The target is the FAS1 domain of the Candida albicans protein CaO19.3004.

Target sequence: NNLLQSILPQLSSISIFSSYIRQFASIDARTANPQKVMLIVAPDNDSLETKLSDLKPWEFPEQITPEQSEQEQDKTLKNNLLHFLNGHLINNFEENLVIDKSSTDAVTIISKLNNGKFLKIKQDQLSQKFSIRLLDSENWIDVETIKQVENGFVLIINDSL

Starting minibinder sequence: MITEEEMQELIRIVRTAKSRRELFRAKNRFFERQAEKYGAEELLADFEFFLNLALLALDQEPTEETLEDLERAIERYVKQFNRLKEEQQ

Every structure and effect described here rests on a computed prediction of the interface, not on measurement.

## Mutant 1: L70H+A73T

Is it true that L70H+A73T would leave the starting binder's affinity unaffected? No, predicted binding drops sharply, so the starting design remains the parent, the best design so far. Both helix 4 positions go from grazing target Q148 to hydrogen bonding with it, but binder Q60, D69 and R76 lose hydrogen bonds. The new bonds may come at the expense of the surrounding fit.

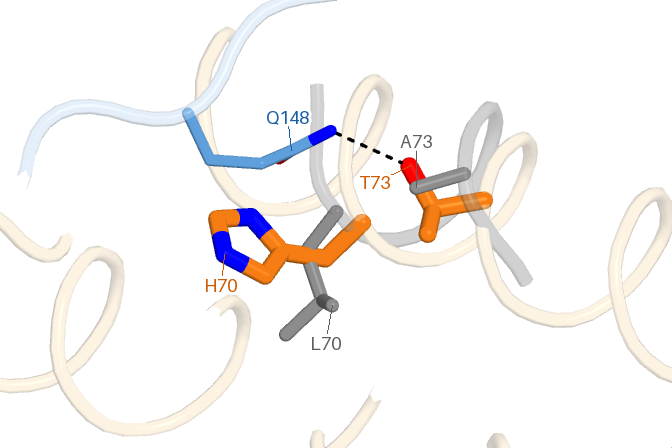
L70H+A73T beside target Q148, with old side chains in gray, new ones in orange and target residues in blue. Only one of the repeated predictions is pictured each time, with dashes for its possible hydrogen bonds; only those that persist from model to model count as bonds in the text.

## Mutant 2: E65T+R72H

What would you expect if E65T+R72H were applied to the parent? Expect roughly unchanged binding, and the parent stays. On helix 4, T65 gives up the glutamate's hydrogen bond to target N2, and H72 loses the arginine's faint contact with target N1 and N2. Binder Y77 and Q80 gain contacts with target E94, which may compensate.

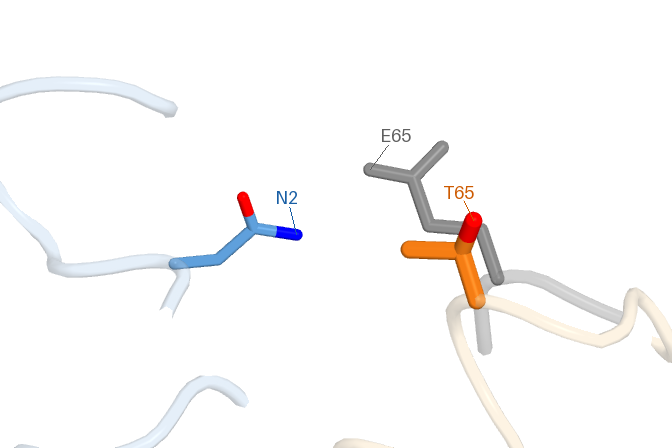
E65T beside target N2.

## Mutant 3: L53F+Q60H

Can you tell whether L53F+Q60H damages the interface? Yes, predicted binding suffers badly, and the pair is dropped. In the parent's helix 3, L53 nestles among target F93, F130 and F153, while Q60 hydrogen bonds to the backbone of target E144 and I146. The mutant cannot be placed reliably on the target, so crowding by the new rings is only a guess.

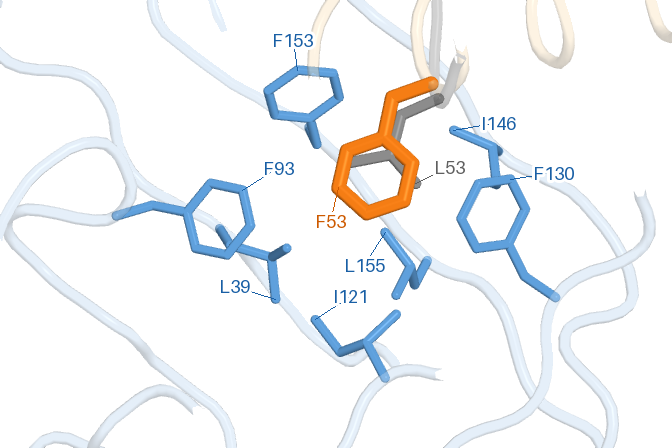
L53F among target residues including F93, F130 and F153.

## Mutant 4: F49L+A57Q

Is it true that F49L+A57Q would make no difference? No, computed binding falls steeply, and the parent stays. Its F49 covers target V107, I109, I121 and F130, and its A57 lies against target I146 and K147. Leucine may underfill the first patch or glutamine crowd the second, but there is no dependable model of this complex to check.

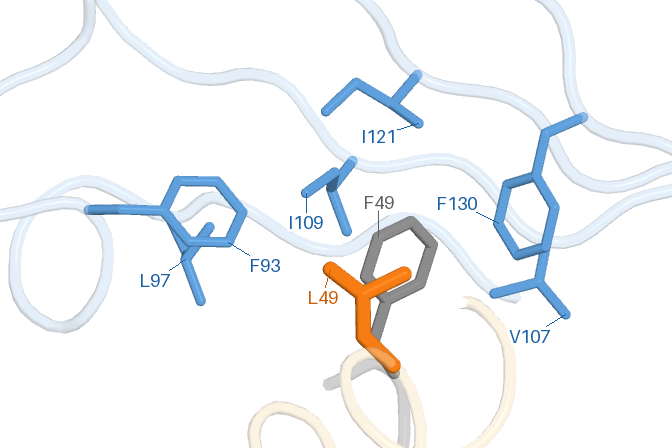
F49L among target residues including V107, I109, I121 and F130.

## Mutant 5: E65T

What would you expect from E65T alone? Expect stronger binding, probably, and this mutant becomes the parent. The hydrogen bond to target N2 disappears and threonine makes no lasting contact, so the contacts do not explain the gain. Comparison with mutant 2 suggests that R72H cancels the benefit there.

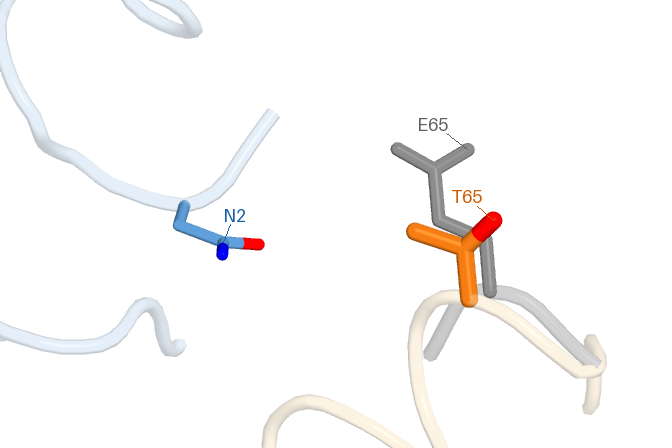
E65T near target N2.

## Mutant 6: L56F

Would you be able to say whether L56F harms the interface? No, it is predicted to benefit binding, and it is carried forward. Leucine at this helix 3 position meets target F130 and I146. Phenylalanine keeps both and also reaches target Q128 and K129, so its broad ring plausibly covers more of these strands.

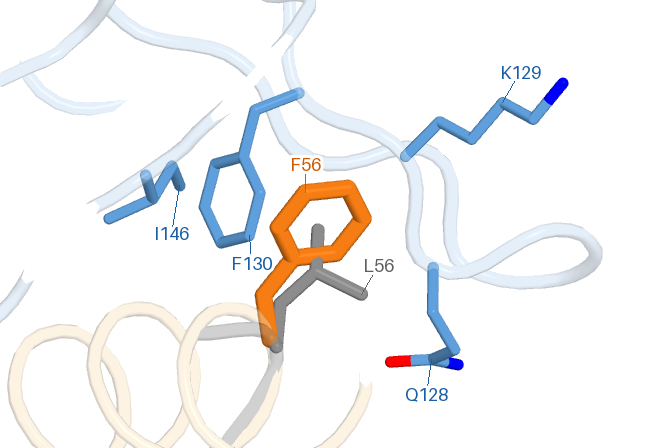
L56F with target Q128, K129, F130 and I146.

## Mutant 7: D69E+L70V

Is it true that D69E+L70V would leave binding as it is? No, modelled binding rises, and both swaps join the parent. The longer E69 adds target E150 to its light contacts, while V70 grazes target Q148 as leucine does. Binder F50 now meets target F153, and binder R76 leans on target E150. The gain may be indirect, and neither swap can take sole credit.

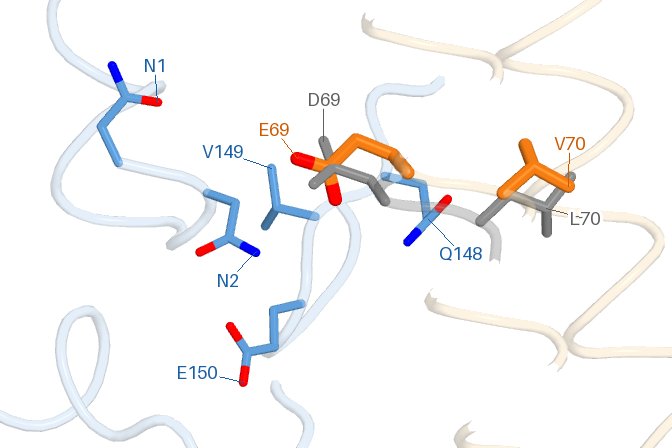
D69E+L70V near target N1, N2, Q148, V149 and E150.

## Mutant 8: Q60R

What would you expect if the parent carried Q60R? Expect much weaker binding, so Q60 stays. Glutamine hydrogen bonds to the backbone of target E144 and I146 and rests against T145, whereas arginine keeps only the E144 bond. An amide can both donate and accept hydrogen bonds, which probably suits this strand better than arginine's donor-only side chain.

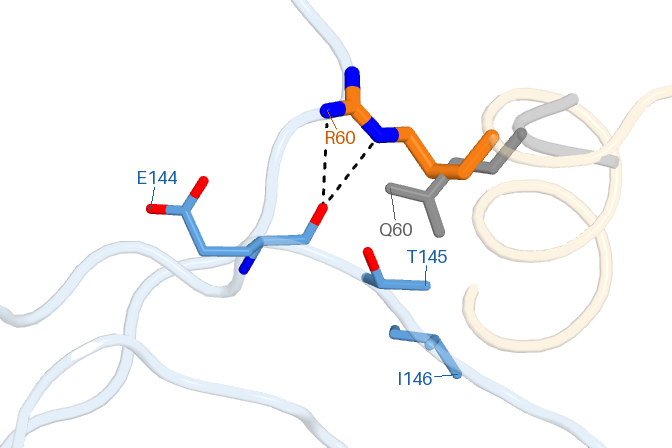
Q60R beside target E144, T145 and I146.

## Mutant 9: T65E+Y77L

Can you tell whether T65E+Y77L damages the interface? No, predicted binding improves slightly, and this becomes the parent. The restored E65 has no stable target contact here, and position 77 trades a brush with target F153 for one with E94. Binder R76 gains a salt bridge to target E94 and contact with V37, and binder E69 gains a backbone hydrogen bond to target Q148. These shifts may account for the small gain.

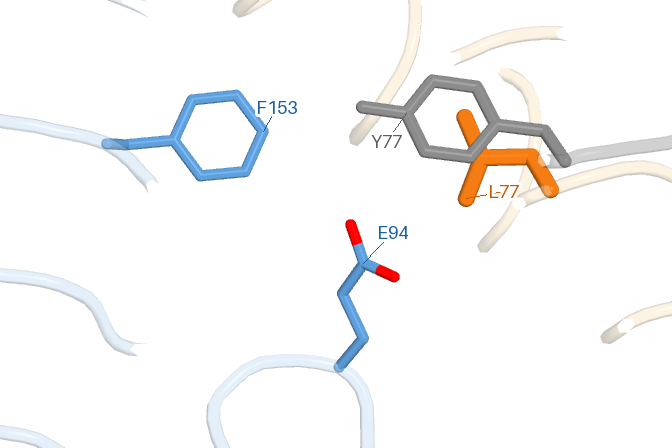
Y77L near target E94 and F153.

## Mutant 10: F56W+A57L

Is it true that F56W+A57L would leave binding unaffected? No, predicted binding drops a long way, and neither swap is kept. The parent's F56 and A57 both sit against target I146, so enlarging them together may hold helix 3 off the surface. That remains an inference, since the mutant's placement is too uncertain to read.

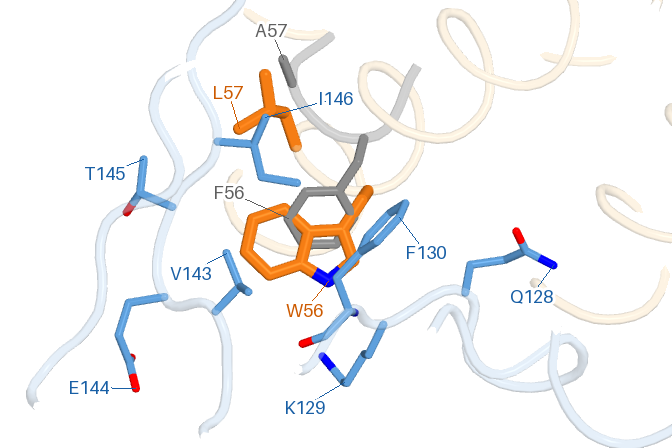
F56W+A57L with target residues including K129, F130, T145 and I146.

## Mutant 11: R76K

What would you expect from R76K? Expect weaker binding, likely, and the parent keeps R76. From helix 4, arginine lies against target V37 and forms a salt bridge with E94. Lysine instead hydrogen bonds to the backbone of target E150. Positive charge alone seems insufficient, perhaps because arginine's longer reach and flat tip engage several partners at once.

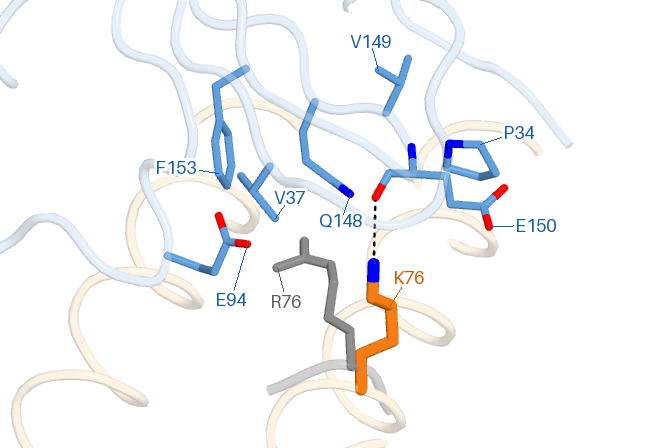
R76K among target residues including V37, E94 and E150.

## Mutant 12: E69T+R76W

Could you say whether E69T+R76W hurts the interface? Yes, computed binding suffers slightly, and the parent stays. T69 still contacts target Q148 and V149 but lacks the glutamate's hydrogen bonds to Q148 and the E150 backbone. W76 rests on target E94 without a salt bridge. Packing may partly make up for the missing polar contacts.

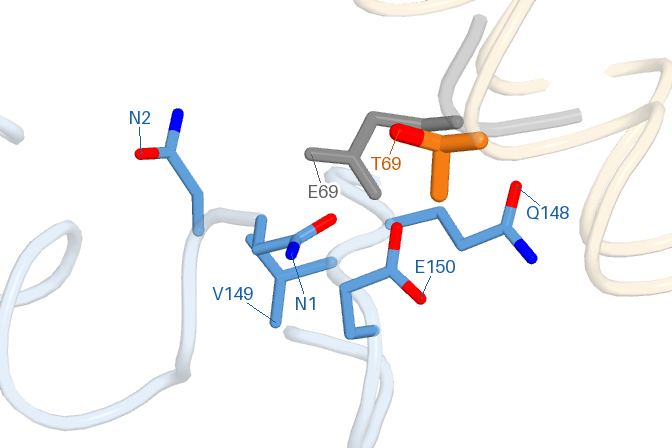
E69T near target N1, N2, Q148, V149 and E150.

## Mutant 13: F24R+D46Q

Is it true that F24R+D46Q would have no effect on binding? No, predicted binding rises, and both swaps are carried forward. On helix 2, R24 only skims target Q128, which phenylalanine contacts more fully. On helix 3, Q46 settles against target L97 and I99, which aspartate hardly reaches. A longer, uncharged side chain plausibly suits those hydrophobic residues, though neither swap is tested alone.

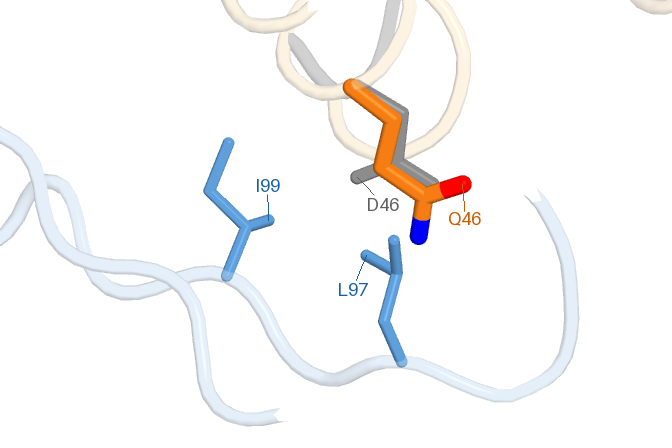
D46Q beside target L97 and I99.

## Mutant 14: F50H+F56Q

What would you expect if F50H+F56Q were applied? Expect about the same binding, with no change of parent. H50 keeps contact with target F93 and trades E94 and L97 for a hydrogen bond to N96. Q56 meets target F130 and I146 as phenylalanine does. Both positions appear to tolerate polar side chains that preserve some packing, at least in combination.

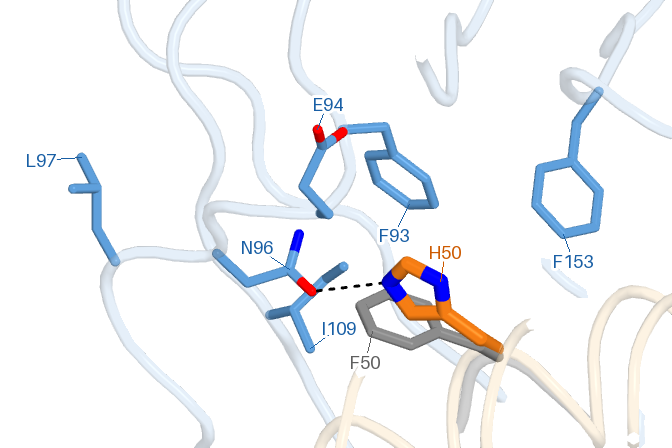
F50H among target residues including F93, E94, N96 and L97.

## Mutant 15: A45I+R76I

Can you tell whether A45I+R76I damages the interface? Yes, modelled binding suffers, and the pair is dropped. On helix 3, I45 keeps alanine's contact with target I99 but loses K101. I76 touches target E150 but gives up arginine's V37 contact, E94 salt bridge and E150 backbone bond. This fits the other losses on replacing R76, although A45I may contribute.

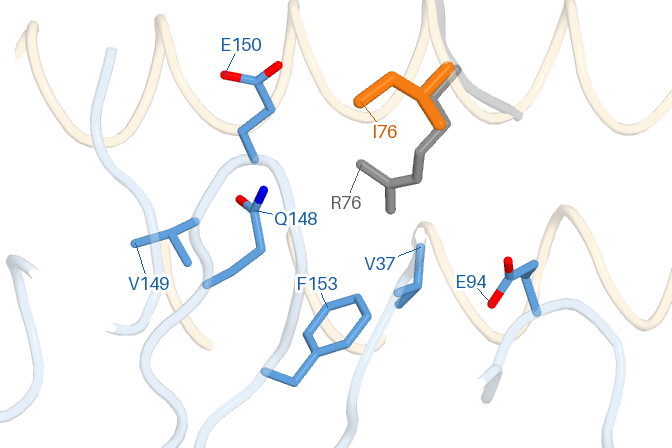
R76I among target residues including V37, E94 and E150.

## Mutant 16: N52L+E61Q

Is it true that N52L+E61Q would leave binding intact? No, predicted binding drops, and the parent stays. On helix 3, L52 still touches target Q123 but cannot make asparagine's hydrogen bond to it. In the following loop, Q61 replaces the salt bridge to target K147 with a hydrogen bond. Either loss could matter.

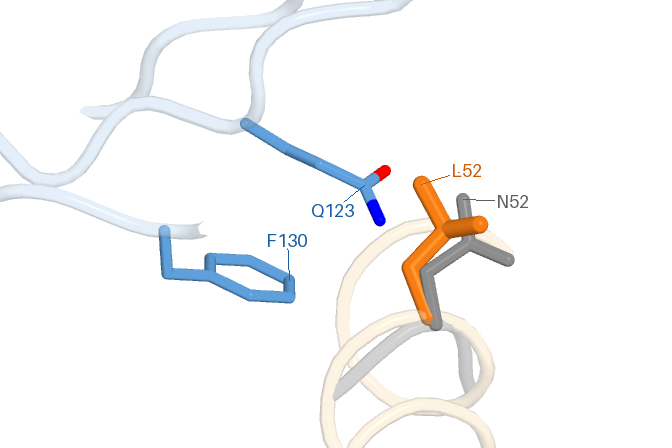
N52L beside target Q123 and F130.

## Mutant 17: N52M+Q80L

What would you expect from N52M+Q80L? Expect roughly unchanged binding, so the parent is retained. M52 also loses the hydrogen bond to target Q123 while staying in contact. On helix 4, L80 lies against target E94 and E95, where glutamine only grazes E94, and binder R83 gains a salt bridge to target E95. The Q123 bond may be dispensable, or these gains may offset its loss.

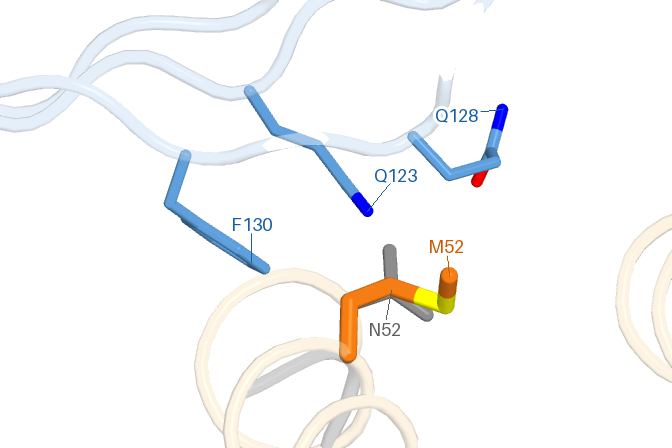
N52M beside target Q123, Q128 and F130.

## Mutant 18: F49W+A73N

Would you be able to say whether F49W+A73N harms the interface? Yes, binding is predicted to suffer, and neither swap is kept. W49 retains phenylalanine's partners and adds target F93 and a hydrogen bond to the V107 backbone. N73 hydrogen bonds to target Q148, which alanine only brushes. However, binder E42 and A45 lose contact with target I99, suggesting that the added bulk disturbs the fit of helix 3.

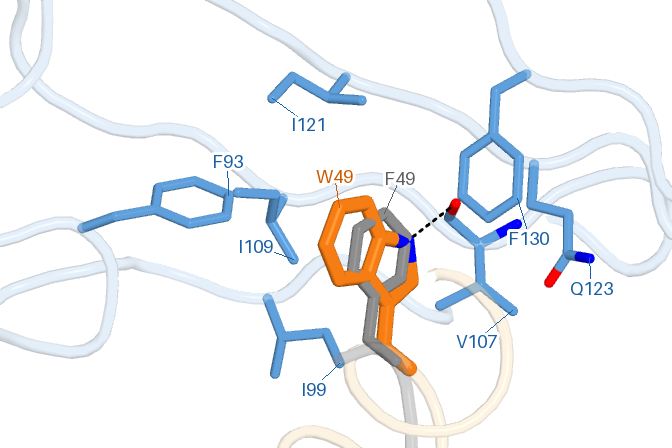
F49W among target residues including F93, V107, I109, I121 and F130.

## What this target wants

The best design is mutant 13, which differs from the start by F24R+D46Q+L56F+D69E+L70V+Y77L. It is predicted to bind far better than the start, and its interface is modelled with confidence.

Final sequence: MITEEEMQELIRIVRTAKSRRELRRAKNRFFERQAEKYGAEELLAQFEFFLNLALFALDQEPTEETLEEVERAIERLVKQFNRLKEEQQ

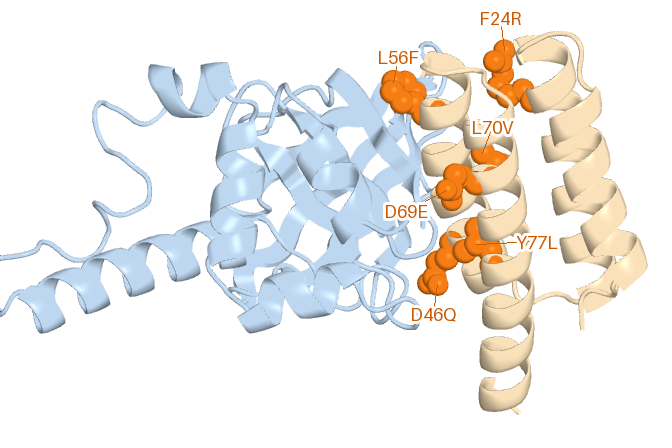
The final complex, with the target in pale blue, the binder in pale orange and side chains that differ from the start as orange spheres.

The predictions favor a binder whose helix 3 lays a closely fitted hydrophobic face across the target's strands. Binder F49 covers target V107, I109, I121 and F130, binder L53 sits among target F93, F130 and F153, and a small A57 lies against target I146. Phenylalanine beats leucine at binder position 56, although positions 50 and 56 together tolerate polar replacements. An uncharged Q46 against target L97 and I99 is favored in combination with R24.

Around that face, the predictions favor specific polar partners: glutamine at binder position 60 for the backbone of target E144 and I146, and arginine at 76 for target V37, E94 and E150. Paired swaps give less certain support to glutamate at 61 for target K147 and at 69 for target Q148 to E150.

The predictions argue against replacing binder Q60 or R76, and against the pairs that resize F49 or enlarge L53 or A57. They also disfavor both mutants that add a hydrogen bond from binder position 73 to target Q148, so extra contacts appear worth little if they unsettle the existing fit.